# A nanobody against a WXG100 protein

The starting design is a 113-residue nanobody that rests its CDR2, CDR3 and part of its framework against a helical face of a WXG100 family type VII secretion target from Paenibacillus.

Target sequence: MPIRVDVGILESIARQVRSGSRQISDEGRRVNSSVQEMTWKGNAYQRFIADYQTTYTKLNRTVDQMESFADLLERVAEAFRQADLEEDRRRAEQEQREREARARARANVQK

Starting nanobody: DVQLVESGGGLVQPGGSLRLSCAASESILGDSAMAWYRQGPGEQRELVAVILSGGIRAYADSVKGRFTISRDNAKNMVYLLMSNLRPEDTAVYYCNRFESEPWGQGTQVTVSS

A model of the two together, with the target as the first chain:
Amino acid sequence: MPIRVDVGILESIARQVRSGSRQISDEGRRVNSSVQEMTWKGNAYQRFIADYQTTYTKLNRTVDQMESFADLLERVAEAFRQADLEEDRRRAEQEQREREARARARANVQK
Amino acid sequence: DVQLVESGGGLVQPGGSLRLSCAASESILGDSAMAWYRQGPGEQRELVAVILSGGIRAYADSVKGRFTISRDNAKNMVYLLMSNLRPEDTAVYYCNRFESEPWGQGTQVTVSS
């Protein structure tokens, strides 16, 4: 089932995605600072750090993907806004030409 | 470098329907937002429809409710189903990845009595 969305909805989704990505990034940095400040060392710590670093890398990739998606939505929304403004301009010009043509036709039909 | 070939245009009466097709040379379509554009006589090329990789679809106001964009990633195809056509839909229609160049030859749609 096709879902049709308007420009305003695209822009709202972009804002929500960007806000979410920033929150995730901020939480990730906070956790990372806590991990870097740990004073415990040893073999168990080293295994934990390896797994943690893999997870943190994946988190940052996800944040980047969310930002790229938000950017794309904004560009699509702006492209349609411009197309719709141009269509409005063309319609207005066509209506004006039609009014002028009717006025000329009435002027030619006189008694 | 992906090659895109448009087809399916033709002459149709007002109120008629056409389905445009866009064939891609490679399987890159699954990761890309795909779009249809059109250029009428003496006009700038304008965006008509977009389909995102996730399936979200958006349309210019002038075609909402009449046109449907779709994609078949397994066949590397994008489609534009045009219904209730009007003379002002007369244009050369182009398919491309959103915001991408270069352009193909397009396919002519002419709506006339």

Every structure and verdict here comes from prediction, with no affinity measured. Residues are numbered sequentially along each chain, without an antibody numbering scheme.

The binder's Phe98 lies across the target's Leu72, Arg75, Val76 and Ala79, while binder residues Leu47, Val50, Ala58 and Ala60 gather around target Phe80. The binder's Glu99 forms a salt bridge with target Arg75, as do its Glu43 and Glu46 with target Arg90. CDR2 also reaches the target's N-terminal loop.

Each step edits the parent sequence, meaning the best design so far, and is judged against it. Edited residues always belong to the binder, and the residues they touch belong to the target.

## CDR2 and CDR3 against the helical face

Ile56 only grazes Val5, Leu10 and Phe69, whereas Phe98 covers its four helix residues. If the Ile56Leu + Phe98Pro variant were made, would it lose grip on the target? Yes, its predicted grip loosens greatly, and no reliable pose emerges. Proline cannot cover the surface that a phenyl ring does and may bend CDR3, though the leucine could share the blame.

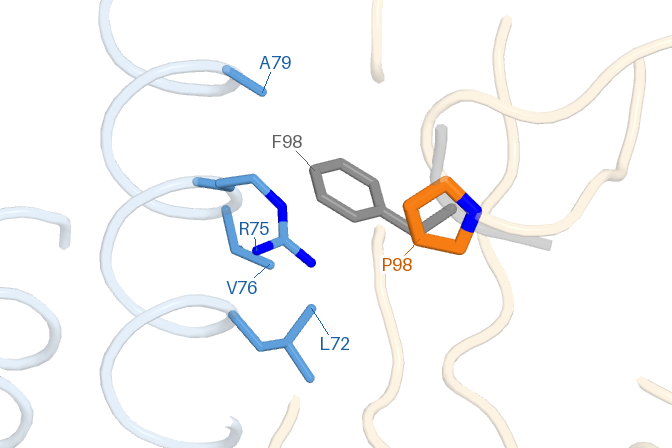
Phe98Pro is overlaid on the parent's pose by target Leu72, Arg75, Val76 and Ala79, with the old side chain gray, the new one orange and the target's residues blue. These views use one predicted model apiece and draw its polar contacts as dashes; the discussion ignores those that don't recur across predictions.

Val50 rests on Val76 and Phe80, near the loosely engaged Ile56. Does Val50Leu + Ile56Ser reduce binding? Yes, predicted binding falls sharply, and the binder cannot be placed with confidence. Leucine may crowd the helix, while serine offers little to hydrophobic neighbours.

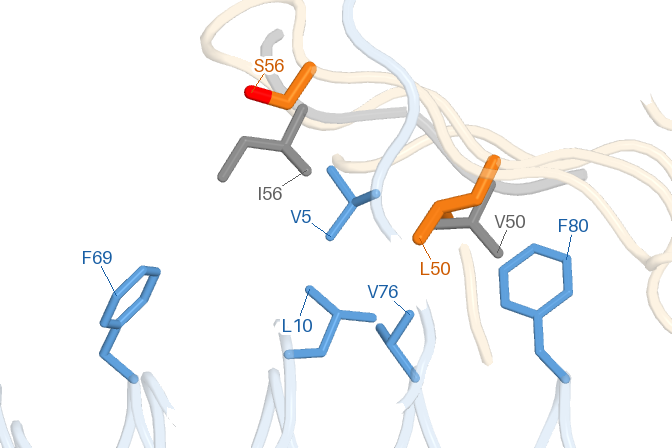
Val50Leu + Ile56Ser is shown with target Val5, Leu10, Phe69, Val76 and Phe80.

Leu52 brushes Phe69, Leu72, Leu73 and Val76, and Tyr59 lies against Arg4. Would Leu52Arg + Tyr59Ser strengthen the grip? No, the modelled grip is far weaker, with no dependable pose. A charge facing nonpolar residues is probably costly, and serine is too short to replace the ring beside Arg4.

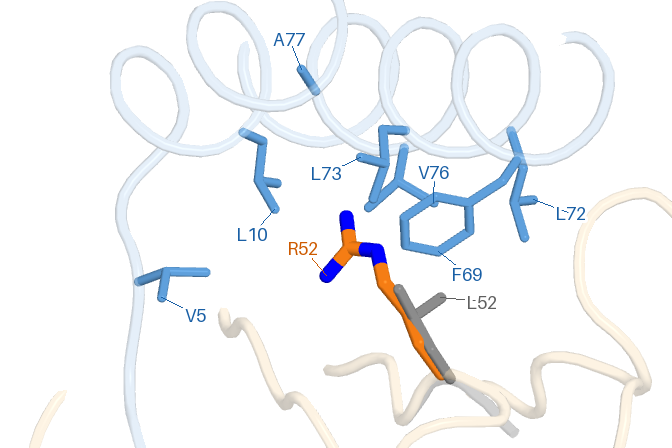
Leu52Arg is overlaid on the parent's pose near target Phe69, Leu72, Leu73 and Val76.

Ala33, in CDR1, touches Leu72, and Ala58 touches Phe80. Would an Ala33Asp + Ala58Val variant lose grip? No, its predicted grip tightens, and it becomes the parent sequence. Val58 reaches Leu10 and Val76 as well as Phe80, while Asp33 only skims Leu72 and the binder's Val50 loses touch with Val76. Valine filling space between two helices is the likelier cause, although neither edit is tested alone.

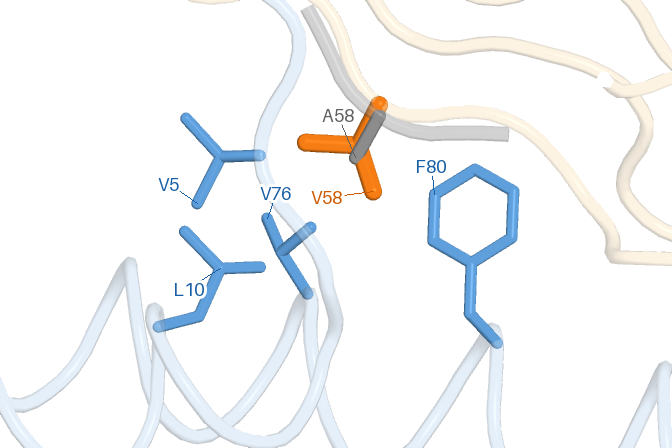
Ala58Val is shown with target Val5, Leu10, Val76 and Phe80.

In this parent, Ile56 leans on Val5, and Val58 spans Leu10, Val76 and Phe80. Does Ile56Val + Val58Met reduce binding? Yes, predicted binding drops, so the parent stays. Met58 adds a contact with Val5, but Val56 hardly reaches that residue, and the binder's Arg57 loses a backbone hydrogen bond to it. The binder's Arg38 also nears the like-charged target Arg90. The longer methionine may nudge CDR2 out of position.

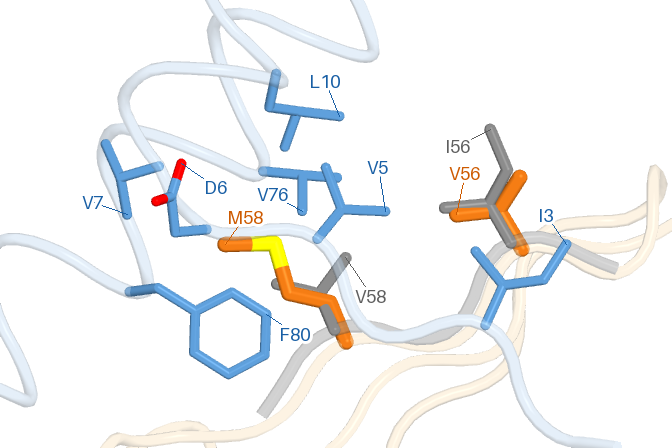
Ile56Val + Val58Met is shown with target Ile3, Val5, Leu10, Val76 and Phe80.

## The contacts around Phe69, Leu72 and Arg75

Gly54 has no lasting contact, while Glu99 lies against Arg75 and forms a salt bridge with it. Would Gly54Val + Glu99Gln strengthen the grip? Yes, predicted binding improves, and both edits pass into the parent sequence. Val54 now meets Phe69, and Gln99 stays against Arg75 through a hydrogen bond. The added hydrophobic contact may explain the gain, and the salt bridge appears dispensable in this pairing.

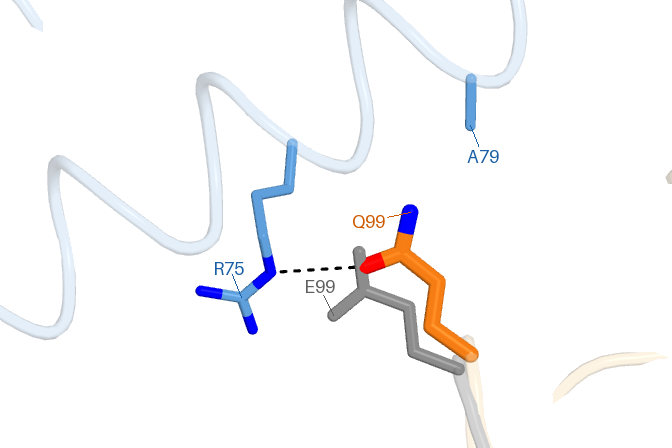
Glu99Gln is shown with target Arg75 and Ala79.

Asp33 now sits against Leu72, which Phe98 also covers along with Arg75, Val76 and Ala79. If Asp33Tyr + Phe98Met were made, would it lose grip? Yes, the predicted loss is large, and the pose becomes uncertain. Tyrosine may be too bulky here, and flexible methionine may be a poor substitute for a flat ring.

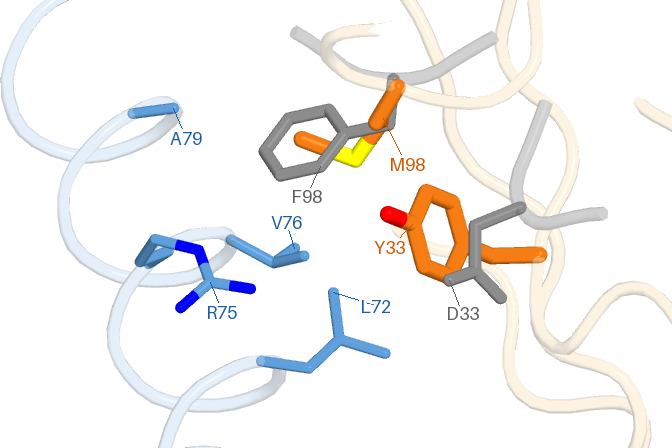
Asp33Tyr + Phe98Met is shown with target Leu72, Arg75, Val76 and Ala79.

Asp33 touches Leu72, and Tyr59 touches the positively charged Arg4. Does Asp33Leu + Tyr59Glu reduce binding? Yes, by a wide predicted margin. Both new residues keep those contacts, and Glu59 even adds a salt bridge with Arg4. Elsewhere, though, the binder's Val54 leaves Phe69 and its Val58 leaves Val76. The charge pair apparently cannot repay the lost hydrophobic packing.

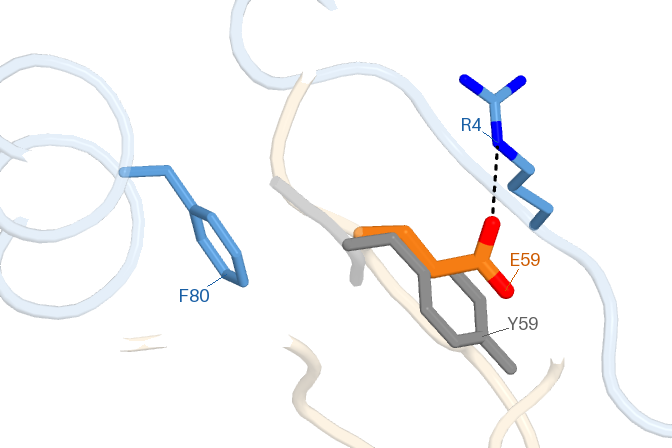
Tyr59Glu is shown with target Arg4 and Phe80.

Asp33 and Val50 are compact residues resting on Leu72 and Phe80, respectively. Would Asp33Trp + Val50Trp strengthen the grip? No, the computed grip is much weaker, and no convincing complex forms. Two large indole rings probably cannot fit where the surfaces already meet.

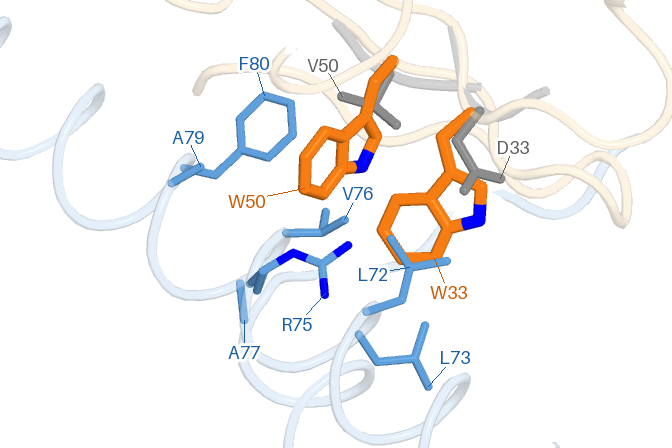
Asp33Trp + Val50Trp is overlaid on the parent's pose near target Leu72, Val76, Ala79 and Phe80.

## CDR2 between Leu72, Phe80 and Arg4

Leu52 lies on Leu72 in this parent, and Tyr59 on Arg4. Would a Leu52Asp + Tyr59Asn variant lose grip? Yes, its predicted grip loosens severely, leaving its position unresolved. Aspartate would have to shed water beside a nonpolar surface, and asparagine offers Arg4 less surface than tyrosine does. Either could account for the result.

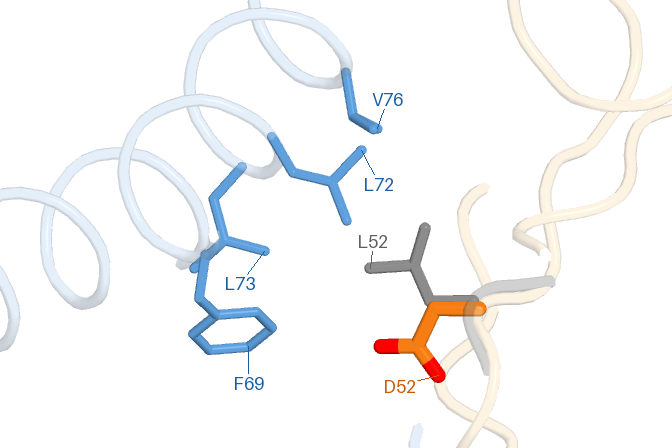
Leu52Asp is overlaid on the parent's pose near target Phe69, Leu72, Leu73 and Val76.

Val58 fits among Leu10, Val76 and Phe80, next to Tyr59 on Arg4. Does Val58Phe + Tyr59Met reduce binding? Yes, predicted binding falls steeply. The new residues keep the old contacts, and Phe58 adds Val5. However, the binder's Val54 comes off Phe69, and backbone hydrogen bonds vanish between its Arg57 and Val5 and between its Asp61 and Asp84. An oversized residue at 58 may wedge the surfaces apart.

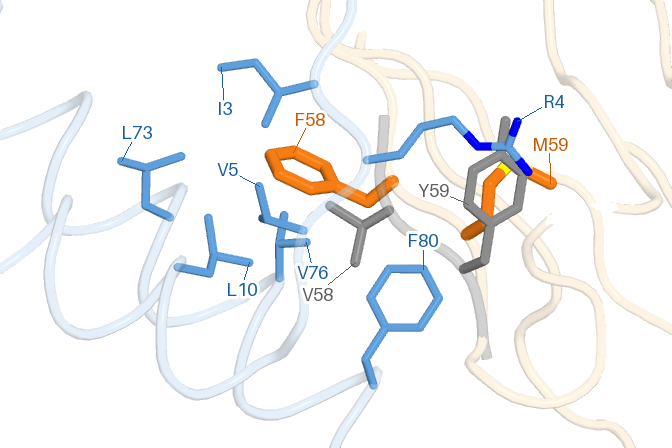
Val58Phe + Tyr59Met is shown with target Arg4, Val5, Leu10, Val76 and Phe80.

Leu52 contacts Leu72, while Val58 contacts Leu10, Val76 and Phe80. Would Leu52Arg + Val58Thr strengthen the grip? No, it is predicted to weaken greatly, with no trustworthy pose. Threonine keeps valine's shape but brings a hydroxyl, so both edits put polar groups against hydrophobic surface, a likely penalty.

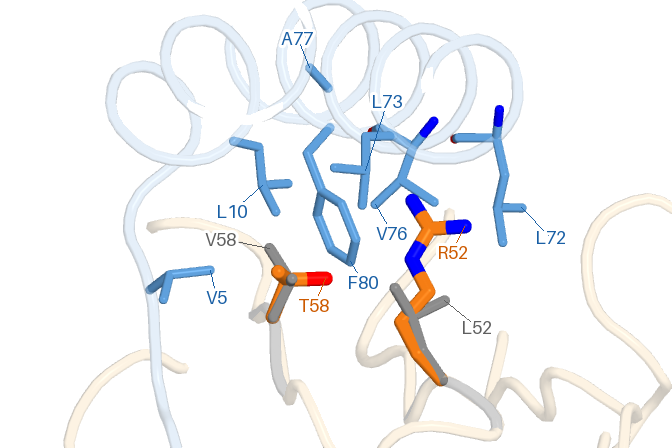
Leu52Arg + Val58Thr is overlaid on the parent's pose near target Leu10, Leu72, Val76 and Phe80.

Val50 meets Phe80, and Leu52 meets Leu72. If Val50Gly + Leu52Trp were made, would it lose grip? Yes, the modelled grip is far looser, and the binder finds no settled placement. Glycine may leave a hollow by Phe80, while tryptophan may overfill the space by Leu72.

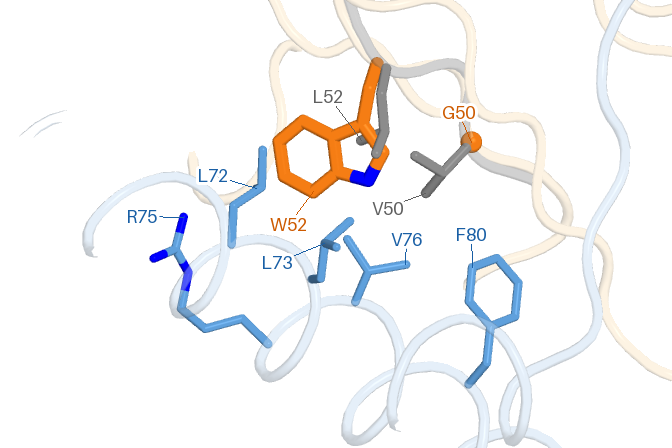
Val50Gly + Leu52Trp is overlaid on the parent's pose near target Leu72, Leu73, Val76 and Phe80.

## The N-terminal segment and the neighbouring helix

Ile56 makes only glancing contact with Ile3, Val5, Leu10 and Phe69. Arg57 touches Pro2 and forms backbone hydrogen bonds with Ile3 and Val5. Does Ile56Phe + Arg57Thr reduce binding? No, predicted binding increases, and this becomes the parent sequence.

Phe56 nestles against Val5, Leu10, Ile13 and Leu73. Thr57 gives up Pro2, keeps both backbone bonds and adds a hydrogen bond to the backbone of Arg4. The ring plausibly fills a pocket that isoleucine left partly empty, while threonine suits an extended, strand-like pairing. Together they seem to outweigh the new approach of the binder's Lys64 to the like-charged Arg4.

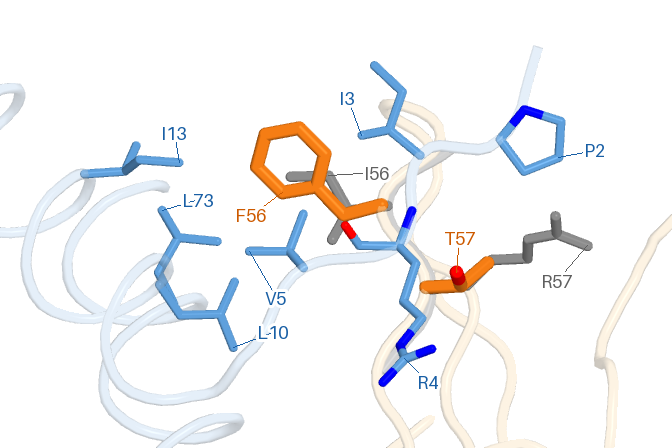
Ile56Phe + Arg57Thr is shown with target Pro2, Ile3, Arg4, Val5, Leu10, Ile13 and Leu73.

Leu52 now lightly touches Leu72, Leu73 and Val76, while Phe98 still covers Leu72, Arg75, Val76 and Ala79. Would Leu52Gln + Phe98Arg strengthen the grip? No, predicted binding is far weaker, and the pose is unreliable. Both edits remove hydrophobic cover, and the new arginine may repel Arg75.

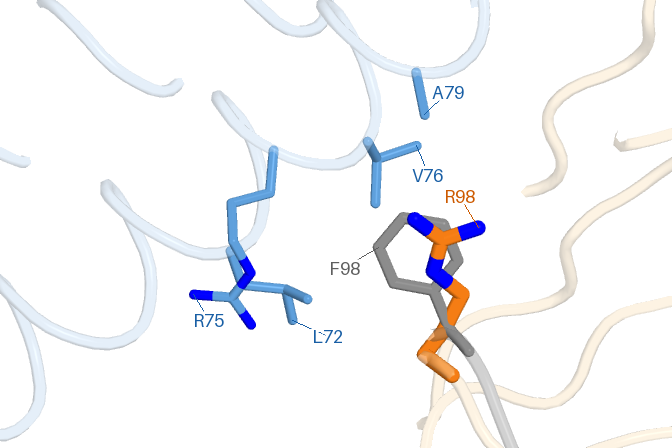
Phe98Arg is overlaid on the parent's pose near target Leu72, Arg75, Val76 and Ala79.

Val54 rests on Phe69, and Phe56 sits among Val5, Leu10, Ile13 and Leu73. Would a Val54Thr + Phe56Asn variant lose grip? Yes, its predicted grip loosens a great deal. Thr54 still touches Phe69, but Asn56 keeps only Val5 from the pocket. It gains a hydrogen bond to the backbone of Ile3, while the binder's Gly55 loses one there. Emptying the pocket is the likelier cause.

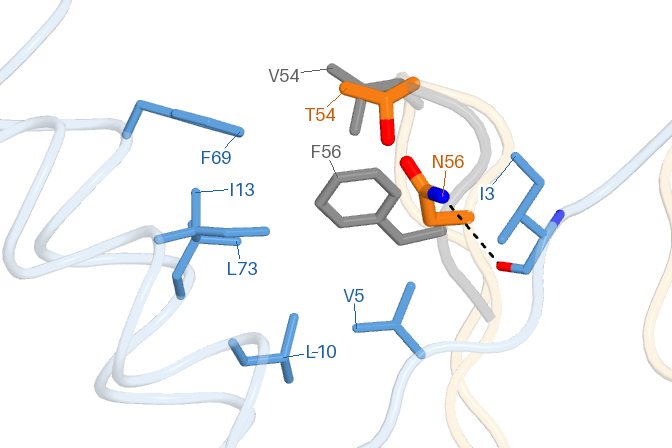
Val54Thr + Phe56Asn is shown with target Ile3, Val5, Leu10, Ile13, Phe69 and Leu73.

Phe56 occupies that pocket, and Thr57 bonds to the backbone of Ile3, Arg4 and Val5. Does Phe56Tyr + Thr57Asn reduce binding? Yes, predicted binding declines. Tyr56 retains Val5 and Ile13 but loses Leu10 and Leu73, and Asn57 keeps the two backbone-to-backbone bonds but drops the one to Arg4. The binder's Lys64 moves away from Arg4, evidently without making up the difference. Tyrosine's hydroxyl may keep the ring from seating fully.

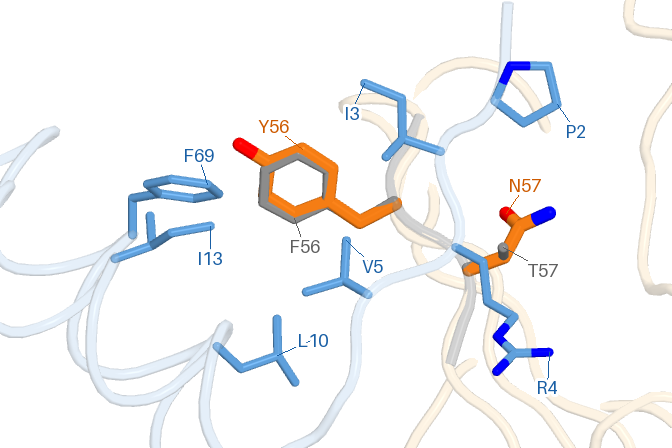
Phe56Tyr + Thr57Asn is shown with target Ile3, Arg4, Val5, Leu10 and Ile13.

Val50 touches Phe80, and Phe56 touches its four pocket residues. Would Val50Trp + Phe56Met strengthen the grip? No, the computed grip is much weaker, and no clear pose remains. Tryptophan at 50 again looks too large, which leaves methionine's own effect unknown.

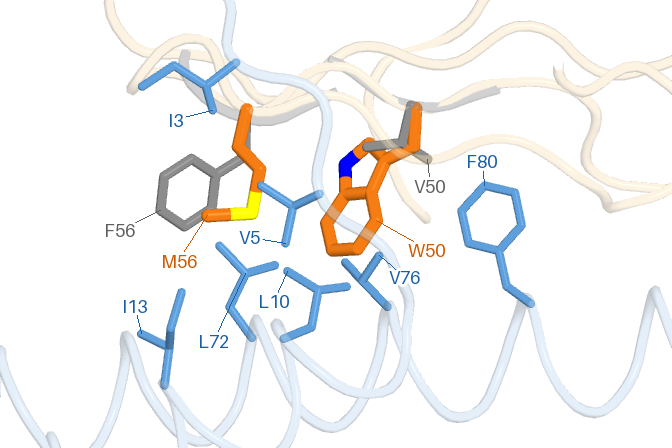
Val50Trp + Phe56Met is overlaid on the parent's pose near target Val5, Leu10, Ile13, Val76 and Phe80.

Asp33 lies against Leu72, and Tyr59 against Arg4. If Asp33Leu + Tyr59Phe were made, would it lose grip? Yes, the predicted loss is large, with no credible pose. The parent's contacts do not explain so strong an effect. Leucine at 33 appears in both this variant and the Glu59 one, but the missing tyrosine hydroxyl could also matter.

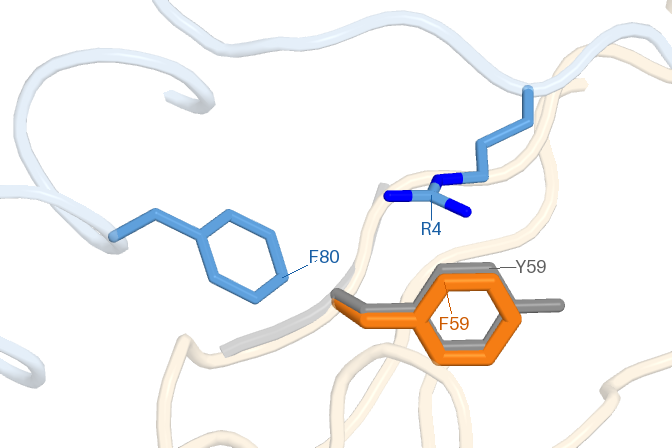
Tyr59Phe is overlaid on the parent's pose near target Arg4 and Phe80.

## What this target wants from a binder

The best design carries Ala33Asp + Gly54Val + Ile56Phe + Arg57Thr + Ala58Val + Glu99Gln. Its interface is modelled with confidence, and it is predicted to bind far better than the starting nanobody.

Final sequence: DVQLVESGGGLVQPGGSLRLSCAASESILGDSDMAWYRQGPGEQRELVAVILSVGFTVYADSVKGRFTISRDNAKNMVYLLMSNLRPEDTAVYYCNRFQSEPWGQGTQVTVSS

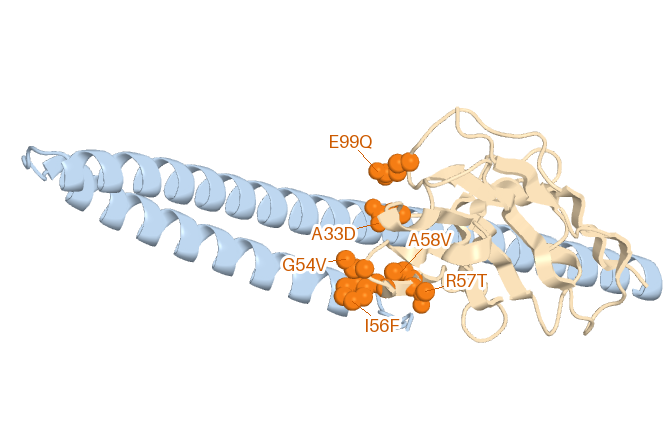
The whole final complex has the target in pale blue, the binder in pale orange and the side chains that differ from the start as orange spheres.

Because the edits come in pairs, preferences at single positions remain inferences. The predictions favor hydrophobic side chains sized to their sites. On the binder, that means phenylalanine at 56 for the pocket of target Val5, Leu10, Ile13 and Leu73, and valine at 58 between target Leu10, Val76 and Phe80. Valine at 54 meets target Phe69, and Phe98 covers the helix from target Leu72 to Ala79. The binder's Val50 and Leu52 are best kept, as is the framework packing of Leu47 and Ala60 on target Phe80.

Around this core, the predictions favor backbone pairing of the binder's Gly55 and Thr57 with target residues Ile3 to Val5. They also favor tyrosine at 59 against target Arg4, a small residue such as aspartate at 33, and glutamine at 99 for a hydrogen bond to target Arg75.

The modelled results argue against extra bulk at binder positions 33, 50, 52 and 58, and against polar or charged groups at 52, 56, 58 and 98. They also discourage gaining a salt bridge or an extra contact at the expense of existing packing and backbone hydrogen bonds.